# An antibody Fv against a DUF3806 protein

The surface covered by this antibody Fv is mostly helical, bordered by strands and loops, and mixes aromatic, aliphatic, polar and charged side chains. It belongs to a DUF3806 domain-containing protein from Alteromonadaceae.

Target sequence: MIMSASEITELMESSSLDAVKVTAEEFNMTLDFSVQSVALVDDILLSFLDRYNEQALEEQAVFTLCNLYGAYVGEVFRRNVGGDWVHEQKDNADFVFVSLHQHTYTFSGICYERLVNDSNTSIMKYFAIAMENAKQ

Starting design: VH: QLQLQESGPGLVKPSETLTLTCTVSGGSSSSRIYKLVWIRQPPGKGLEWIGHILTGFGPEYNPSLKSRVTVSVDTSKNQFSLKLNSVAATDTALYYCARETYRRKGEITVIWGQGTLVTVSS VL: QSALTQPASVSGSPGQSITISCTGTSSDSEFVDYVSWYQQHPGKAPELMIYKTTKRASGVSDRFSGSKSGNTASLTISGLQAEDEADYYCSSRYEVLGEVFGGGTKLTVL

Every structure here, and every gain or loss in binding, is computed rather than measured. H: and L: mark the binder's heavy and light chains, and residues without a prefix are the target's. Numbering is sequential along each chain, not by an antibody scheme. Each mutant is compared with its parent, the best design so far.

## 1. H:S31R/L:L97I

Problem: Is the Fv a worse binder after H:S31R/L:L97I than the starting design?

Solution: No, it is predicted to bind far better, and it becomes the parent. The starting design cannot be placed reliably on the target. Now H:R31, in CDR-H1, forms a salt bridge with E59, while L:I97, in CDR-L3, rests against I110 and E113. Charge pairing or the fit of the branched side chain could explain the gain, but this mutant cannot separate them.

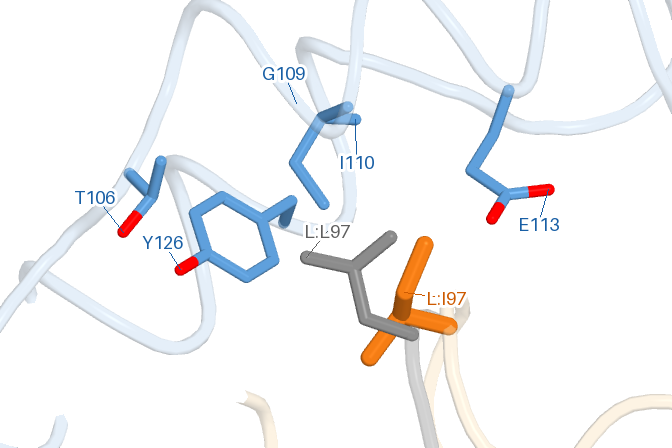
L:L97I near G109, I110, E113 and Y126, with the old side chain gray, the new one orange and target residues blue. In every panel, a dashed line is a polar contact in that particular model; the text goes by what most predictions agree on, which may be fewer bonds.

## 2. H:R32D/H:I33L

Problem: Is binding gained or reduced with H:R32D/H:I33L?

Solution: Greatly reduced, in the prediction. In the parent's CDR-H1, H:R32 grazes E59 and H:I33 lies against F63 and Y112. The mutant has no dependable binding arrangement. Aspartate may repel E59, or leucine may fit the aromatic rings poorly.

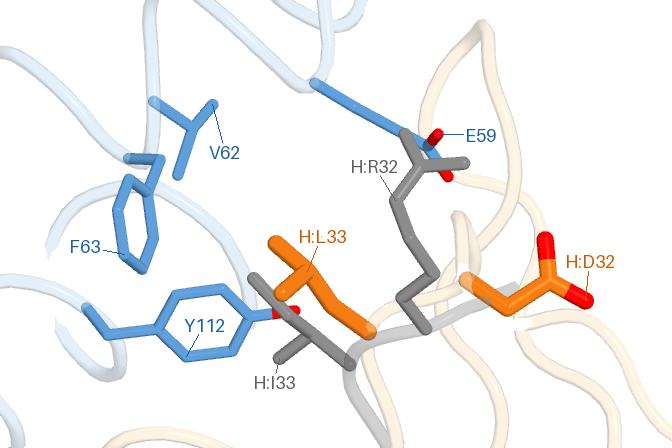
H:R32D/H:I33L beside E59, V62, F63 and Y112.

## 3. H:Y102E/L:I97W

Problem: Would H:Y102E/L:I97W be a step backward?

Solution: Yes, predicted binding worsens sharply. H:Y102, in CDR-H3, covers Y112, V116 and N117 and hydrogen-bonds to N117. Glutamate still reaches V116 and N117, bonding to the latter's backbone, but loses Y112. Tryptophan at L:97 trades I110 and E113 for Y126. Either loss of packing could be costly.

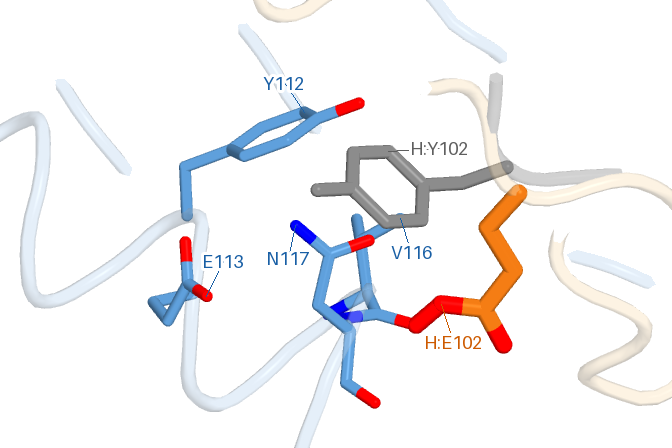
H:Y102E with Y112, E113, V116 and N117.

## 4. H:F57N

Problem: Does the Fv bind worse than its parent after H:F57N?

Solution: Yes, it is expected to bind far worse. H:F57, in CDR-H2, nestles among F63, C66, S108, G109 and Y112, and with asparagine no trustworthy complex emerges. The loss belongs to this substitution alone, probably because a small polar amide cannot replace a ring on this largely nonpolar patch.

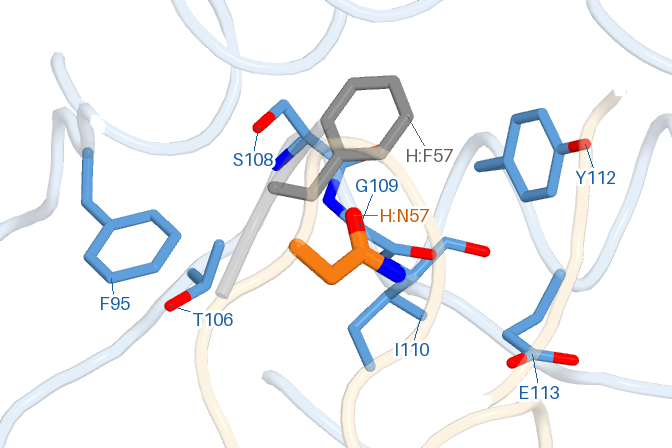
H:F57N laid onto the parent's pose, near S108, G109 and Y112.

## 5. H:R32N/L:T53V

Problem: Does H:R32N/L:T53V raise or lower binding?

Solution: It raises predicted binding, and both substitutions carry forward. H:R32 only brushes E59, and asparagine there makes no lasting target contact. Neither does threonine or valine at L:53, in CDR-L2. The contacts do not explain this gain.

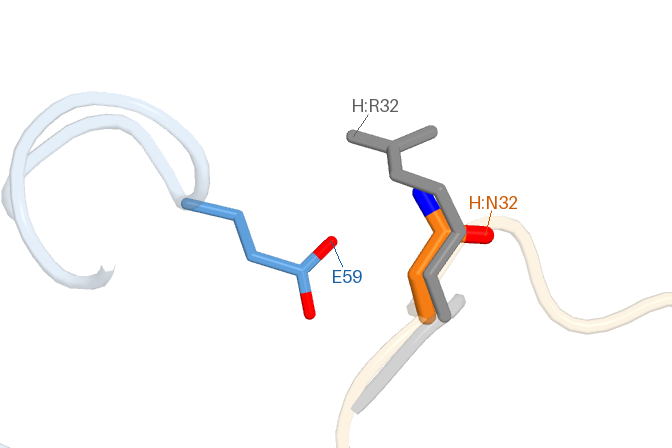
H:R32N shown with E59.

## 6. H:P59H/H:Y102M

Problem: Would H:P59H/H:Y102M set this binder back?

Solution: Yes, modelled binding falls steeply. In the parent, H:P59 of CDR-H2 skims F95 and T106, while H:Y102 leans on V116 and N117. The mutant's placement is uncertain. Losing proline may loosen its loop, or flexible methionine may be a poor substitute for a flat ring.

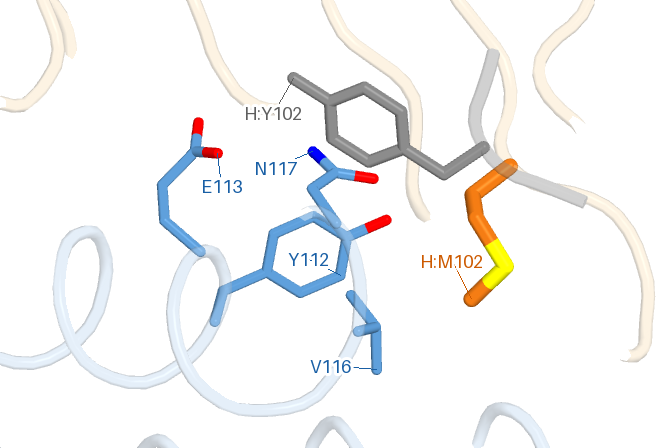
H:Y102M beside Y112, E113, V116 and N117.

## 7. H:N32R/H:Y102Q

Problem: Is H:N32R/H:Y102Q a worse binder than the parent?

Solution: Yes, far worse by computation. The restored H:R32 contacts E59 and makes a backbone hydrogen bond with it. Glutamine at H:102 bonds to the N117 backbone but gives up tyrosine's contact with V116. Elsewhere, H:K66 meets target H103 and L:D28 pairs with K125, while L:Y34 loses D118 and L:K52 loses its bond to the N117 backbone. The new contacts apparently do not repay the disruption around N117, though H:N32R may share the blame.

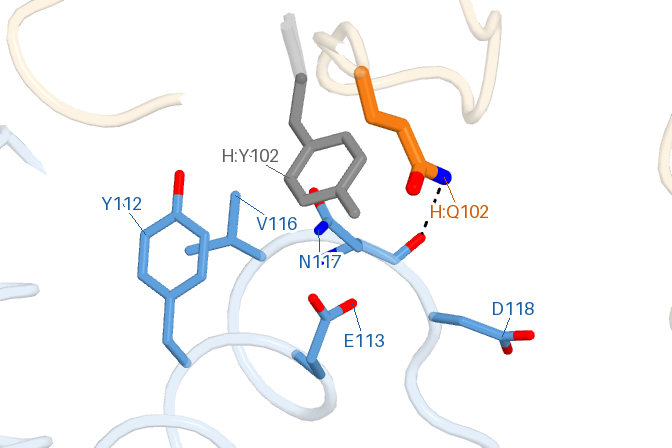
H:Y102Q among Y112, V116, N117 and D118.

## 8. H:R104F/L:V96W

Problem: Is binding gained or lost with H:R104F/L:V96W?

Solution: Much is predicted to be lost. H:R104, in CDR-H3, has no persistent target contact in this parent, whereas L:V96, in CDR-L3, sits against K125 and Y126. The mutant finds no convincing position. Tryptophan may be too bulky for valine's place, or phenylalanine may disturb CDR-H3.

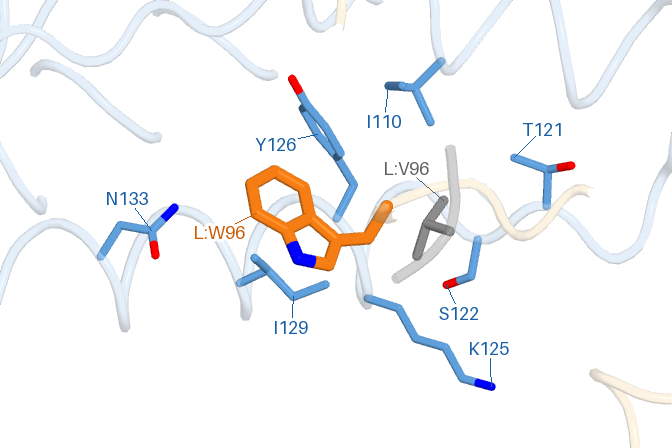
L:V96W overlaid on the parent's pose, near K125, Y126 and I129.

## 9. H:R31S

Problem: Would H:R31S be a step backward?

Solution: No, it is a predicted step forward and becomes the parent. In the outgoing parent, H:R31 hydrogen-bonds to Y112 rather than pairing with E59. Serine, the starting residue, bonds to E59, while framework H:D74 gains contact with N92 and L:K52 gains a hydrogen bond to N117. A small polar side chain may let the Fv settle better. Whatever arginine contributes in mutant 1, it is dispensable here.

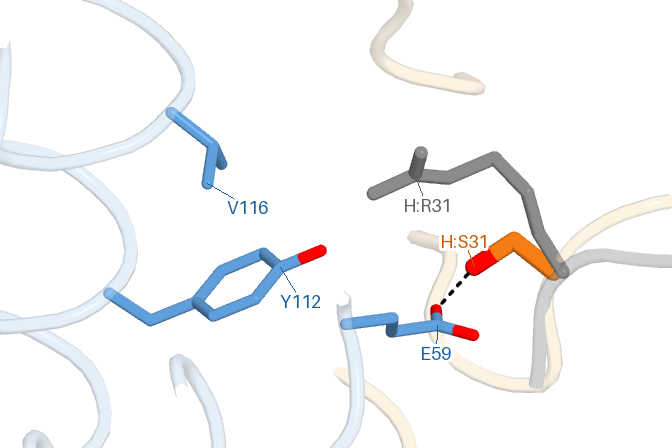
H:R31S with E59, Y112 and V116.

## 10. H:E100K/H:R103G

Problem: Does H:E100K/H:R103G leave the Fv binding worse than its parent?

Solution: Yes, computed binding is much weaker. Neither glutamate nor lysine at H:100 holds a target contact, and glycine at H:103 loses only a glancing touch on V116. Yet H:Y102 loses Y112 and its hydrogen bond to E113, and H:D74 loses N92, although L:Y34 gains N120 and L:I97 gains Y126. Charge reversal or added flexibility may reshape CDR-H3, harming the interface indirectly.

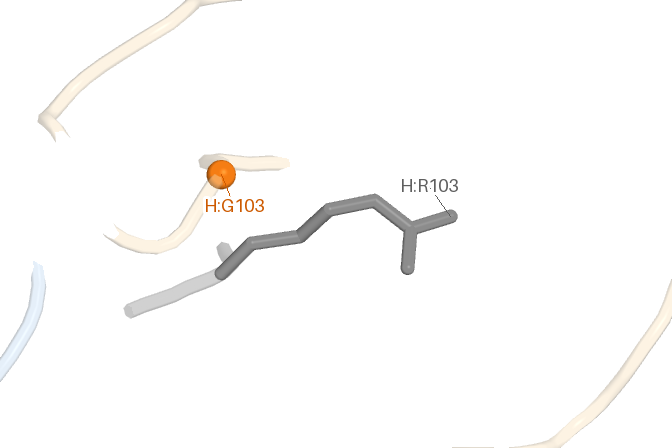
H:R103G, with no target residue close enough to draw.

## 11. H:S31G/L:I97V

Problem: Is binding strengthened or weakened by H:S31G/L:I97V?

Solution: Greatly weakened, the model predicts. Glycine lacks the hydroxyl of H:S31, and the hydrogen bond to E59 disappears. Valine at L:97 keeps I110 but exchanges E113 for Y126. The packing of H:D74 against N92 and of L:K52 against N117 also goes. Either shortened side chain may be responsible.

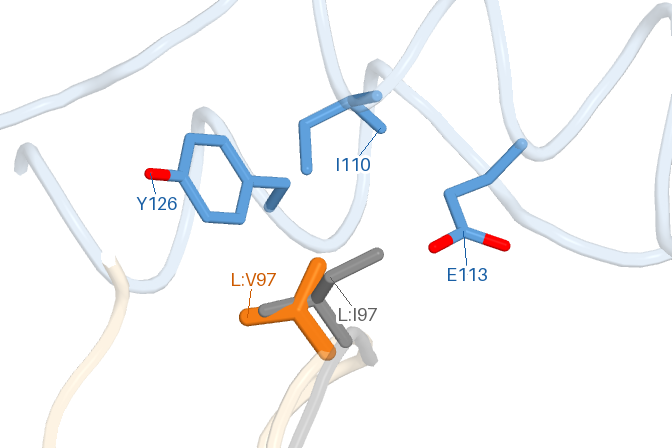
L:I97V beside I110, E113 and Y126.

## 12. H:R104H/L:K52L

Problem: Would the binder lose ground with H:R104H/L:K52L?

Solution: Yes, expected binding drops a long way. H:R104 now rests on Q55, whereas histidine only skirts N53 and Q55. L:K52, in CDR-L2, hydrogen-bonds to both the side chain and backbone of N117. Leucine's side chain cannot do this and merely grazes D118. H:Y102 also loses E113, and H:D74 loses N92. Both positions may need a long polar side chain.

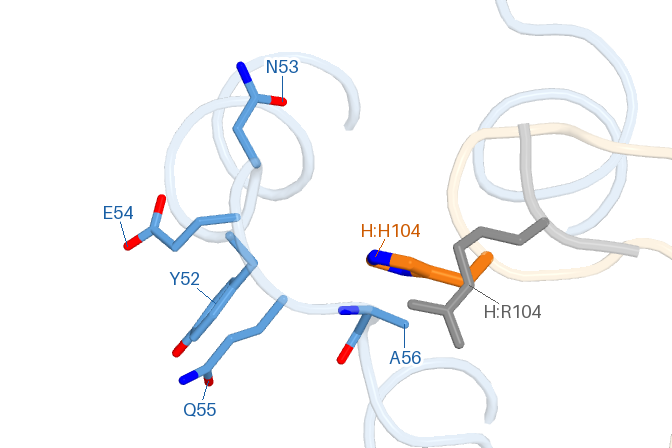
H:R104H near Y52, N53 and Q55.

## 13. H:G58A/H:R104N

Problem: Is the Fv a poorer binder than its parent after H:G58A/H:R104N?

Solution: Yes, it is predicted to be far poorer. H:G58 lightly touches F95 and T106, and H:R104 lies against Q55, but the mutant cannot be positioned with any certainty. Alanine may strain or crowd the loop beside H:F57, or asparagine may fall short of Q55.

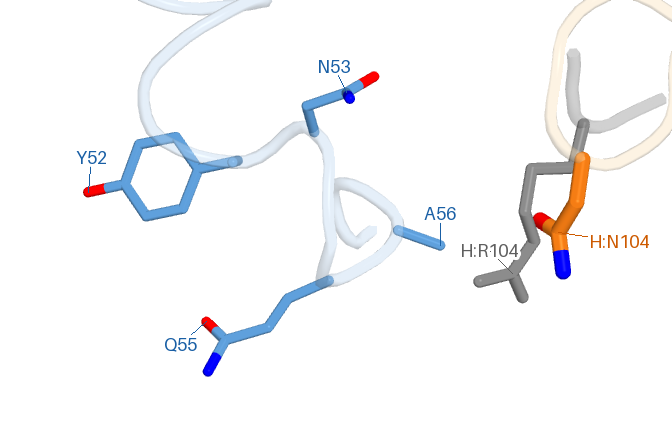
H:R104N with Y52, N53, Q55 and A56.

## 14. H:F57W/L:Y34Q

Problem: Is binding gained or reduced with H:F57W/L:Y34Q?

Solution: Sharply reduced, as modelled. Tryptophan keeps the partners of H:F57 and adds a hydrogen bond to N67. New contacts also link H:I33 to V62, H:G56 to V96 and H:T75 to N92. However, glutamine at L:34, in CDR-L1, holds D118 but loses tyrosine's grip on N117, while H:Y102 loses E113 and H:D74 loses N92. The larger ring may shift the Fv, or the missing tyrosine may matter more. Added contacts do not guarantee a better design.

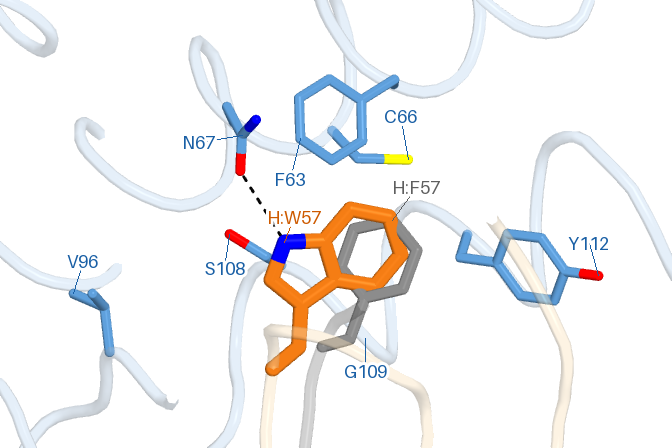
H:F57W among F63, C66, N67, G109 and Y112.

## What this target wants from a binder

The best design in the series is mutant 9. It differs from the start by H:R32N/L:T53V/L:L97I and is predicted to bind far better, with a confidently modelled interface.

Final design: VH: QLQLQESGPGLVKPSETLTLTCTVSGGSSSSNIYKLVWIRQPPGKGLEWIGHILTGFGPEYNPSLKSRVTVSVDTSKNQFSLKLNSVAATDTALYYCARETYRRKGEITVIWGQGTLVTVSS VL: QSALTQPASVSGSPGQSITISCTGTSSDSEFVDYVSWYQQHPGKAPELMIYKVTKRASGVSDRFSGSKSGNTASLTISGLQAEDEADYYCSSRYEVIGEVFGGGTKLTVL

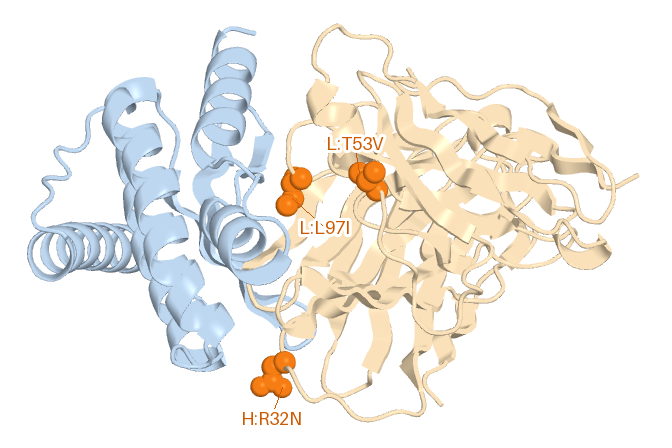
The whole final complex, with the target pale blue, the binder pale orange and side chains that differ from the start as orange spheres.

The predictions favor nonpolar packing along the target helix from S108 to N117. The clearest case is phenylalanine at H:57, against F63, C66, G109 and Y112. They also favor tyrosine at H:102, isoleucine at H:33 and L:97, and valine at L:96 against K125 and Y126, although these preferences rest on paired substitutions.

Around this core they favor polar partners: a small serine at H:31 for E59, L:Y34 and L:K52 for N117, and a long arginine at H:104 for Q55. The final model also has salt bridges from H:K35 and L:R93 to E113 and from L:E30 to K125, plus framework hydrogen bonds to D91 and N92, none tested by substitution.

Above all, the predictions argue against a small polar residue at H:57. More tentatively, they argue against tryptophan at L:96 or L:97, removing the ring at H:102, and altering residues that may shape CDR-H2 and CDR-H3, even those that hardly meet the target.